# Side-chain changes in a nanobody against a CDGSH iron-sulfur domain-containing protein

The target was a CDGSH iron-sulfur domain-containing protein from Actinomycetes.

Target sequence: MTSTITRFEPTLAPCGQLKSGERSVSEDEQGLFAEEVTYACGCRSSKEEFHDGSVHRLVVNHRGKVLVDEELRGE

Starting nanobody, numbered sequentially rather than by an antibody scheme: QVQLVESGGGLVQAGGSLRLSCAASGSTSNILMTGWYRQAPGKQRELVAAIFSGGDTYYADSVKGRFTISRGNAKNTVYLQMNSLSVEDTAVYYCAAIKVEFDSSGRSFVLEDYWGQGTQVTVSS

Here is the predicted structure of the unmutated complex.
Amino acid sequence: MTSTITRFEPTLAPCGQLKSGERSVSEDEQGLFAEEVTYACGCRSSKEEFHDGSVHRLVVNHRGKVLVDEELRGE
Amino acid sequence: QVQLVESGGGLVQAGGSLRLSCAASGSTSNILMTGWYRQAPGKQRELVAAIFSGGDTYYADSVKGRFTISRGNAKNTVYLQMNSLSVEDTAVYYCAAIKVEFDSSGRSFVLEDYWGQGTQVTVSS
Repeated sequence: MTSTITRFEPTLAPCGQLKSGERSVSEDEQGLFAEEVTYACGCRSSKEEFHDGSVHRLVVNHRGKVLVDEELRGE
Repeated sequence: QVQLVESGGGLVQAGGSLRLSCAASGSTSNILMTGWYRQAPGKQRELVAAIFSGGDTYYADSVKGRFTISRGNAKNTVYLQMNSLSVEDTAVYYCAAIKVEFDSSGRSFVLEDYWGQGTQVTVSS
């Protein structure tokens, strides 16, 4: 398992506030990639790959409201 | 690519009103939020009001009850109606949007920020 964490300077968070945050990219033993961004306000975005080729995408604001919740099927 | 152009700024006396417009052009699908921001000299840029794709709105406490954000009939223009202006409202006002951008395969996305160049609002006492 590998994981890379990058901090970033303030940018627009899903709630509209200008916030810094962290981006985490990891790969499990199966080669499945996951990315999570956490903003200082508590907003989150994530992408997760699955071995069937599908990708799940999620964006949630800091009050728990789901703004994006989509699964893209693979080929 | 989204291009944002603000208009409607100017000089107004305290107690007066202005209406700012933010016209979006280009690939305007998948915009999650359009917001108005302001920056006074020597201060940090702050969120004033936002309208989300689902219709929800946000207002900073300093402008609640005085400012109204809305979307135009064509939905490519967002307005900020500013009433009961005071000298503390003097700033450059920026329009900004958050868009979900998908790559060509559709397997990945990013949130992209788009900003206008700003319009000056000056409130005289």

All structures and binding effects described here, however plausible, were computed rather than measured.

## D56K+R107L

The starting nanobody served as the template, the best design so far. Its D56, in CDR2, formed a salt bridge with target K65, while R107, in CDR3, only grazed target E49, V55 and L72.

Our model estimated that D56K+R107L greatly diminished binding. The mutant could not be placed reliably on the target, so its contacts were unknown. A lysine facing K65 would turn attraction into repulsion, a plausible cause, although R107L may have contributed.

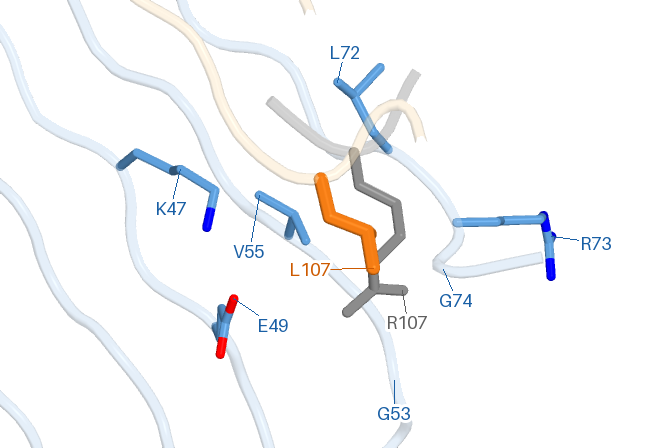
R107L near target E49, V55 and L72, with the old side chain in gray, the new one in orange and target residues in blue. These views use one predicted model apiece and draw its polar contacts as dashes; some don't hold up in repeat predictions, and the text doesn't count them.

## F109Y+L111Y

In the template's CDR3, F109 rested against target K47 and R57, and L111 against target V59.

Swapped into the template, F109Y+L111Y severely impaired predicted binding. No dependable structure of the complex emerged. Both changes added a hydroxyl, and the second also put a large ring where leucine had met a small hydrophobic side chain, so either polarity or crowding could have been responsible.

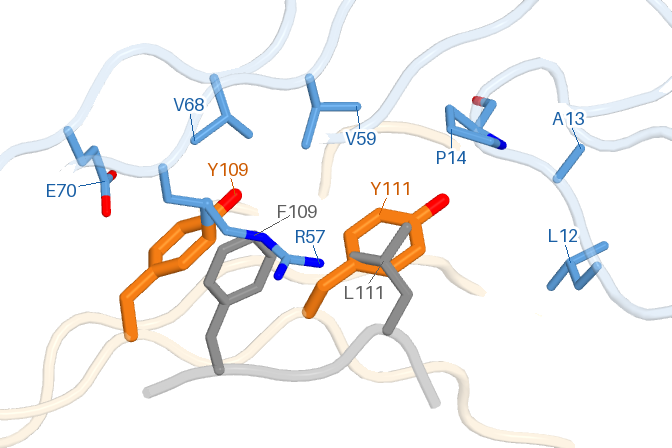
F109Y+L111Y with nearby target residues, including R57, V59, V68 and E70.

## D56W+D113F

Binder D56 paired with target K65. D113, in CDR3, hydrogen-bonded to target T11 and the backbone of target L12, and also packed against L12.

The prediction for D56W+D113F on the target was a large impairment, with no trustworthy binding arrangement. Aromatic rings cannot reproduce a carboxylate's charge or its ability to accept hydrogen bonds, so the mutant probably gave up polar anchors in both loops.

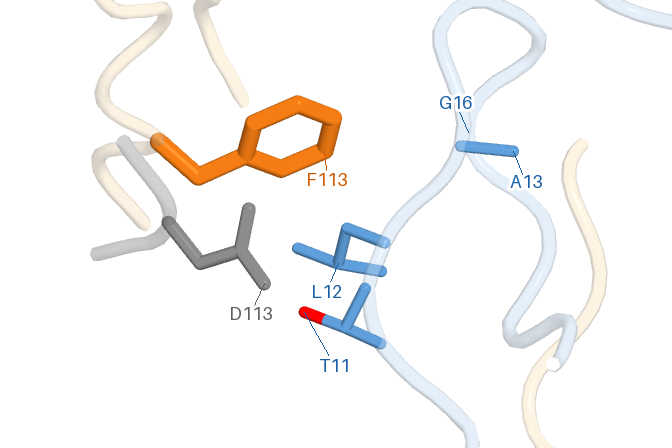
D113F beside target T11, L12, A13 and G16.

## F109W+D113F

This mutant enlarged binder F109, which lay against target K47 and R57, and again replaced D113, the partner of target T11 and L12.

Against the target, F109W+D113F was predicted to perform far worse than the template. Its position on the target was uncertain. Sharing D113F with the previous mutant cast suspicion on that change, but did not clear the bulkier tryptophan.

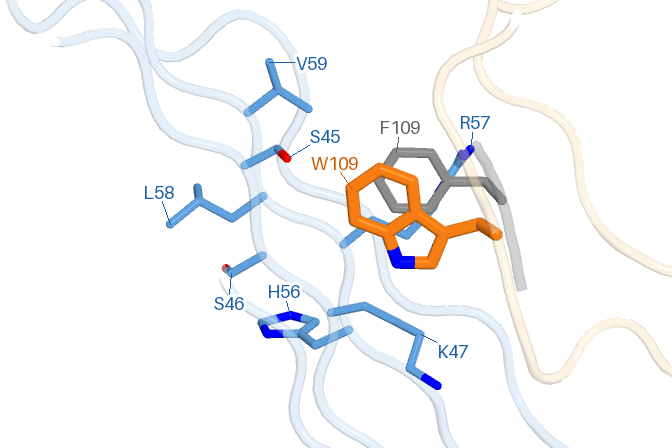
F109W among target residues including K47, R57 and V59.

## I98V+D113R

Binder I98, in CDR3, touched target L12, the same residue whose backbone was hydrogen-bonded to binder D113.

The modelled complex bearing I98V+D113R was likely looser than the template's, and its geometry was too uncertain to assign contacts. Valine may have covered L12 less well, while arginine would have put a long hydrogen-bond donor in place of a short acceptor.

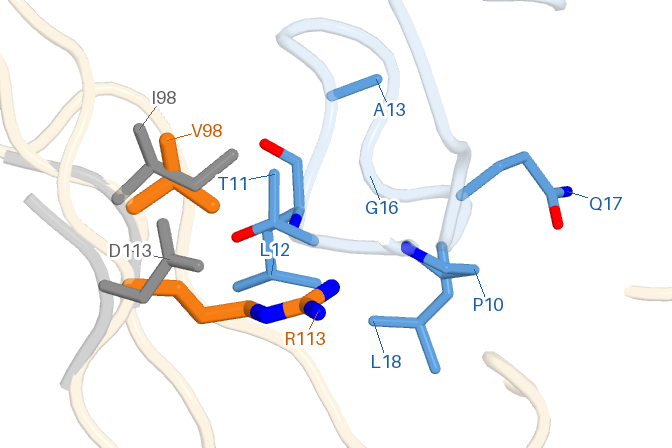
I98V+D113R laid onto the template's pose, near target P10, T11, L12 and A13.

## T28I+I98V

Here the shortening of binder I98, next to target L12, was combined with a change at T28, a CDR1 residue with no consistent target contact.

Our model estimated that T28I+I98V diminished binding, again without a reliable placement. Since T28 lacked a steady partner, the simpler inference was that removing even one carbon beside L12 was costly. An indirect effect of T28I on its loop remained possible.

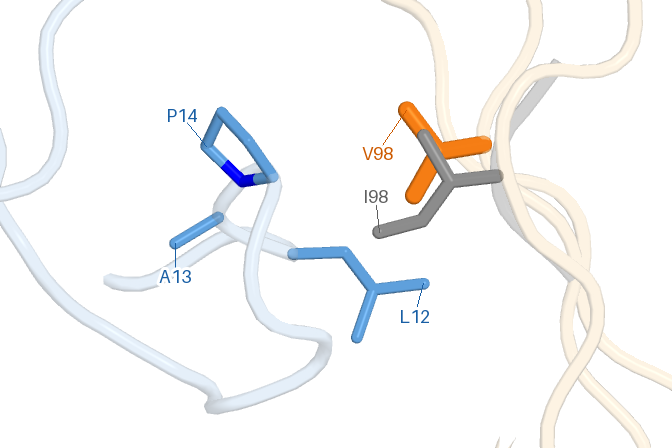
I98V next to target L12, A13 and P14.

## I98L+V100L

Binder I98 packed against target L12, whereas its CDR3 neighbor V100 scarcely reached target V68.

Swapped into the template, I98L+V100L strongly boosted predicted binding. L98 kept the contact with L12, L100 now packed against V68, and binder M33 also settled onto L12. Leucine reaches farther than valine and branches farther from the backbone than isoleucine, which probably improved the hydrophobic fit, though the two contributions were not separated. This mutant became the template.

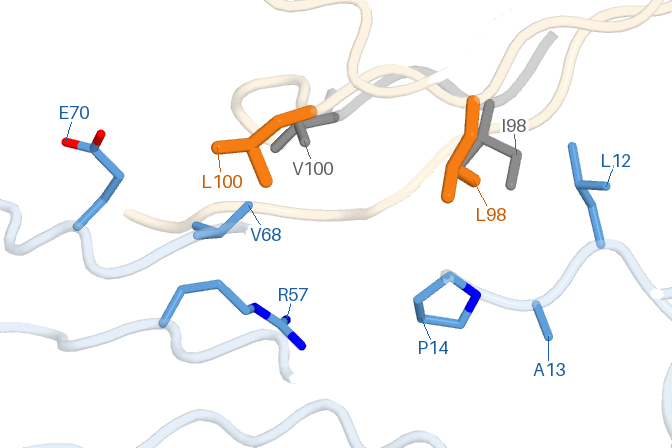
I98L+V100L with target residues including L12, P14 and V68.

## Y58L+S108Y

In the new template, Y58 of CDR2 hydrogen-bonded to target Q17, and S108 of CDR3 lightly brushed target K47 and V55.

Against the target, Y58L+S108Y was computed to perform worse than the template. Y108 gained packing against K47, but L58 lost the hydrogen bond and only skimmed target C15. The added ring apparently did not make up for the missing polar contact.

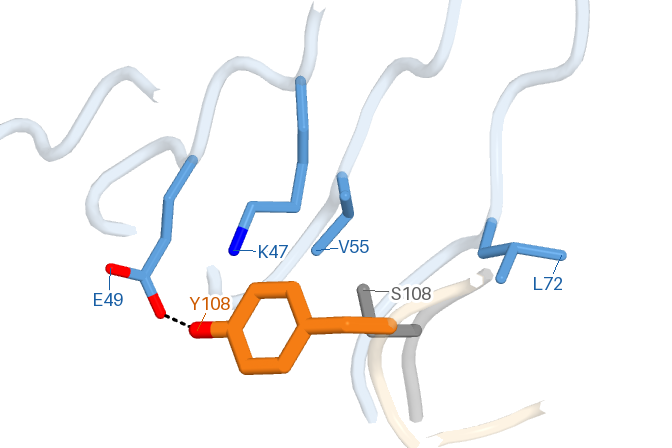
S108Y near target K47, E49, V55 and L72.

## D56S+F109Y

Binder D56 still paired with target K65. In this template, F109 made a backbone hydrogen bond to target R57 and packed against target R57, E70 and L72.

The predicted complex bearing D56S+F109Y was likely looser than the template's. S56 had no lasting partner, and Y109 kept the backbone bond but packed only against E70. Both the lost salt bridge and the reduced packing were credible causes.

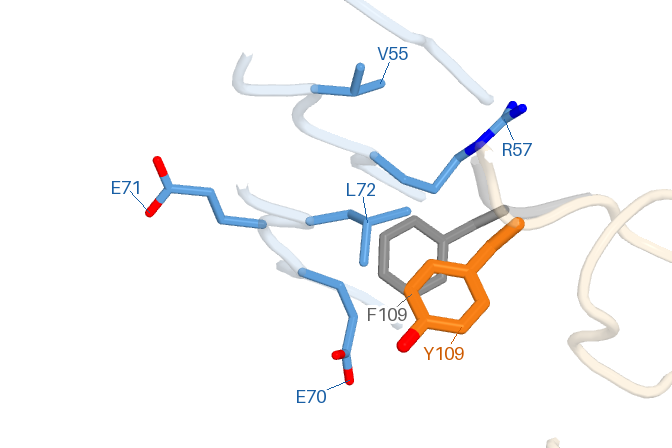
F109Y alongside target residues including R57, E70 and L72.

## L111R+D113S

Binder L111 covered target V59, and D113, as modelled in this template, simply packed against target L12.

The forecast for L111R+D113S on the target was a severe impairment. S113 stayed against L12, but R111 traded V59 for a hydrogen bond to target Y39. Binder F102 and R107 gained contacts with target K47, while binder L32 and L100 both lost target V68. This suggested that CDR3 had shifted, at the expense of valuable hydrophobic packing.

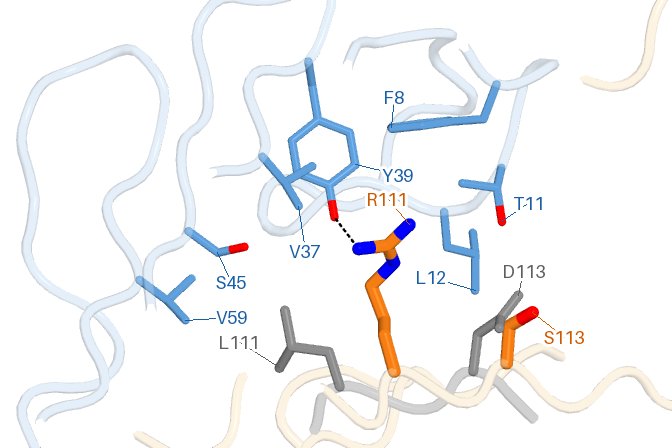
L111R+D113S with target residues including T11, L12, Y39 and V59.

## Y58A+L98F

The template's Y58 hydrogen-bonded to target Q17, and its L98 sat against target L12.

Our model estimated that Y58A+L98F sharply diminished binding. A58 made no steady contact, while F98 touched both L12 and target P14. Stripping position 58 to a methyl group may have cost more than the ring returned, or the ring may have fitted poorly despite its wider contact.

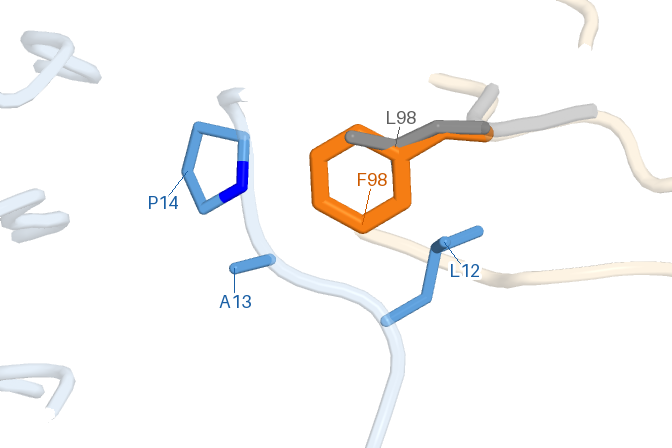
L98F beside target L12, A13 and P14.

## M33F+Y58E

Binder M33, in CDR1, lay against target L12 and G16, and Y58 held its hydrogen bond to target Q17.

Swapped into the template, M33F+Y58E boosted predicted binding. F33 spread across target L12, A13, P14 and G16, and E58 formed a salt bridge with target R63. Binder F52 also reached target L67, and D113 regained its bond to the L12 backbone.

The flat ring probably suited this largely nonpolar stretch, and glutamate, unlike leucine or alanine, replaced tyrosine's polar contact with another. Neither change was tested alone, and both were carried into the new template.

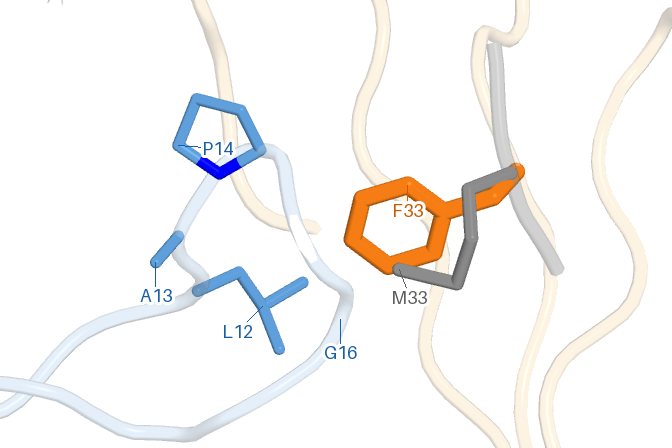
M33F against target L12, A13, P14 and G16.

## L100K+F109M

In the updated template, L100 contacted target V68 and F109 leaned on target R57.

L100K+F109M on the target was predicted to be a probable wash, so the template stayed. K100 still packed against V68 and added a salt bridge to target E70, while M109 remained on R57. Lysine's hydrocarbon stem evidently could stand in for leucine. The new charge pair may have done little more than repay the cost of shedding water.

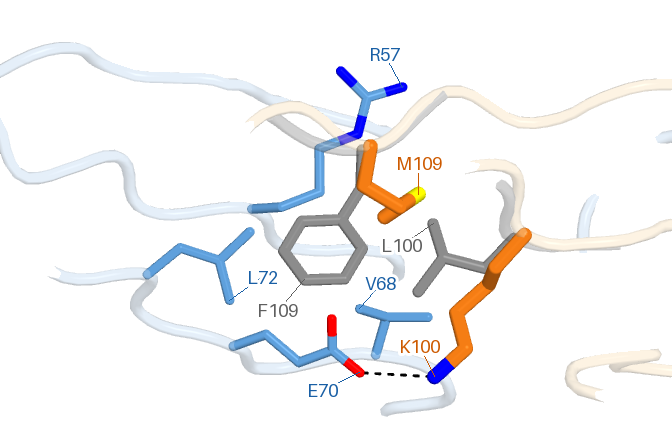
L100K+F109M near target R57, V68, E70 and L72.

## L32I+L98Y

Binder L32, in CDR1, touched target V68, and L98 touched target L12.

Against the target, L32I+L98Y was predicted to perform on par with the template, and it was not retained. I32 contacted target L67 as well as V68. Y98 kept L12 and hydrogen-bonded to target Y39, but binder F33 lost target A13. Gains and losses may have cancelled, and an aromatic ring at position 98 appeared tolerable in this setting.

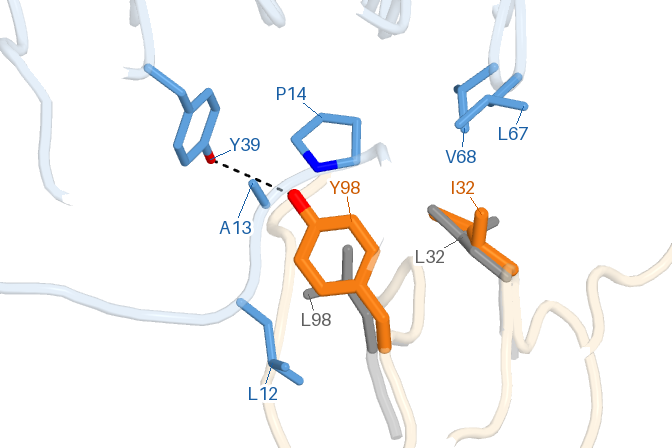
L32I+L98Y with target residues including L12, Y39, L67 and V68.

## F33V+L100V

Binder F33 spanned target L12, A13, P14 and G16, while L100 packed against target V68.

The modelled complex bearing F33V+L100V was likely much looser than the template's. Both valines made only glancing contacts. Elsewhere, binder L47 lost target G16, F52 lost target L67, and D113 lost its bond to the L12 backbone. Valine seemed too short to fill either site, and the wider losses suggested that the larger side chains had helped seat the rest of the interface.

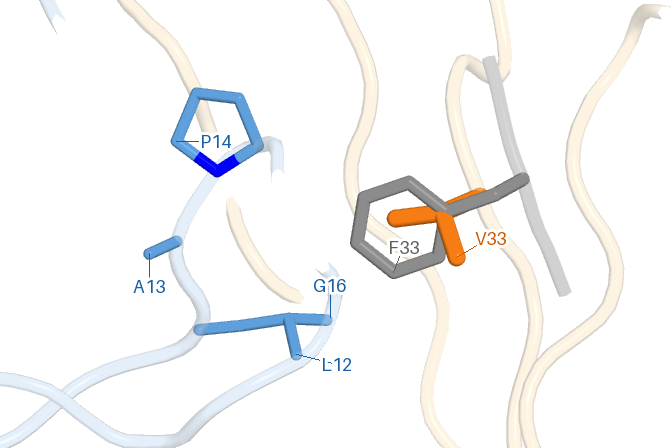
F33V facing target L12, A13, P14 and G16.

## L32F+F52N

Binder L32 met target V68, and F52, in CDR2, lay against target C15 and L67.

Our model estimated that L32F+F52N greatly diminished binding. F32 kept V68, but N52 found no stable partner. Binder F33, L47 and L111 lost target A13, G16 and V59, respectively, although F109 gained a backbone bond to target R57. A small polar amide was probably a poor substitute for the ring at this hydrophobic site, though extra bulk at position 32 could also have disturbed the fit.

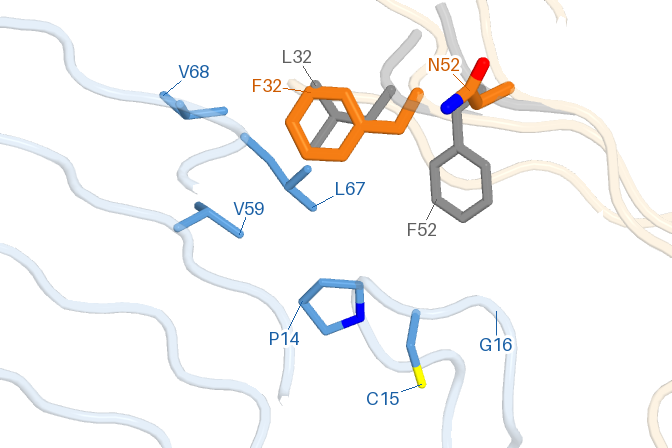
L32F+F52N near target residues including C15, L67 and V68.

## R107M+S108E

Binder R107 made only fleeting contact with target E49, G53, V55 and L72, while S108 hydrogen-bonded to target K47.

Swapped into the template, R107M+S108E left predicted binding about the same and was not carried forward. M107 packed against V55, and binder F109 gained a backbone bond to target R57. E108 formed a salt bridge with K47 but also sat near the negative E49, so repulsion may have offset the attraction.

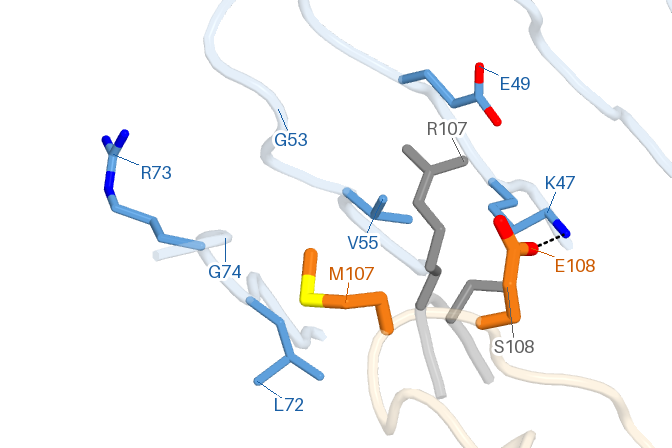
R107M+S108E among target residues including K47, E49 and V55.

## L98F+D113W

Binder L98 and D113 both packed against target L12, and D113 also hydrogen-bonded to target T11 and the L12 backbone.

The prediction for L98F+D113W on the target was a large impairment. Both rings contacted L12, W113 packed against and hydrogen-bonded to T11, and binder F109 gained a backbone bond to target R57. The bond to the L12 backbone, however, was gone. Since tyrosine had been tolerated at position 98, D113W was the likelier cause, although both mutants containing F98 had fared badly.

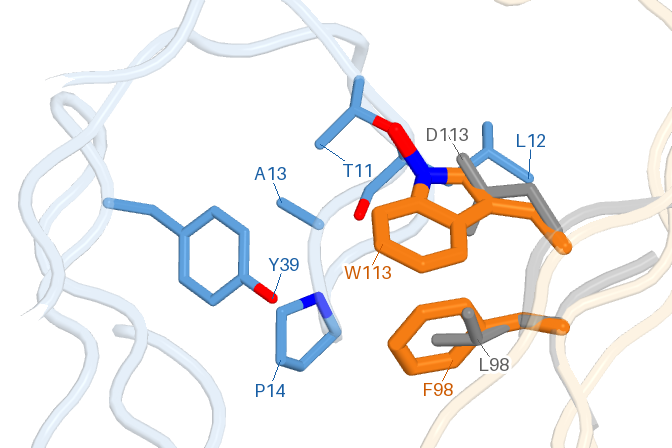
L98F+D113W beside target T11, L12, A13, P14 and Y39.

## The design with M33F+Y58E+I98L+V100L

The best design overall carried M33F+Y58E+I98L+V100L. It was predicted to bind far better than the starting nanobody, and its interface was modelled with confidence.

Final sequence: QVQLVESGGGLVQAGGSLRLSCAASGSTSNILFTGWYRQAPGKQRELVAAIFSGGDTEYADSVKGRFTISRGNAKNTVYLQMNSLSVEDTAVYYCAALKLEFDSSGRSFVLEDYWGQGTQVTVSS

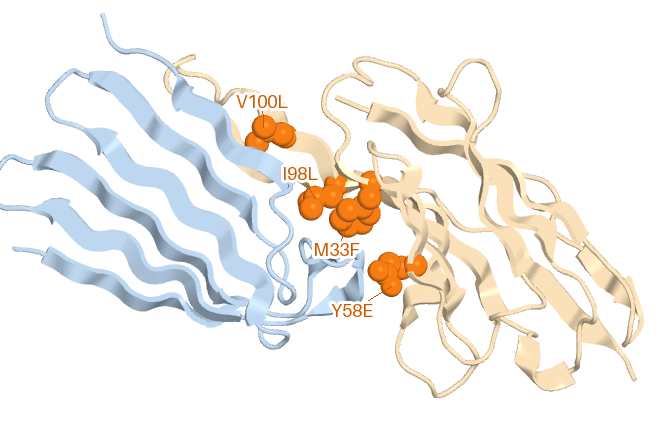
The whole final complex, with the target in pale blue, the binder in pale orange and the side chains of M33F+Y58E+I98L+V100L as orange spheres.

## What this target wants from a binder

The predictions favored close hydrophobic cover of the target from L12 to L18. The binder supplied it with an aromatic ring at position 33 and leucine at 98, supported by the untested framework residues Y37, R45, L47 and W115. Target C15, V59, L67 and V68 were best met by binder F52, L111, an aliphatic residue at 32 and a side chain longer than valine at 100.

Around that packing, the predictions favored acidic binder residues: D56 facing target K65, E58 facing target R63, and D113 bonding to target T11 and the L12 backbone. Every mutant that replaced D56 or D113 fared worse. Binder positions 107 and 108 seemed more permissive, and methionine was tolerated at 109.

Because all changes came in pairs, warnings about single positions remained inferences. With that caveat, the predictions argued against valine at binder positions 33, 98 or 100, a small polar residue at 52, leucine or alanine at 58, larger rings at 109, and bulky polar side chains at 111. Added contacts were generally not favored when they came at the price of existing packing or polar anchors.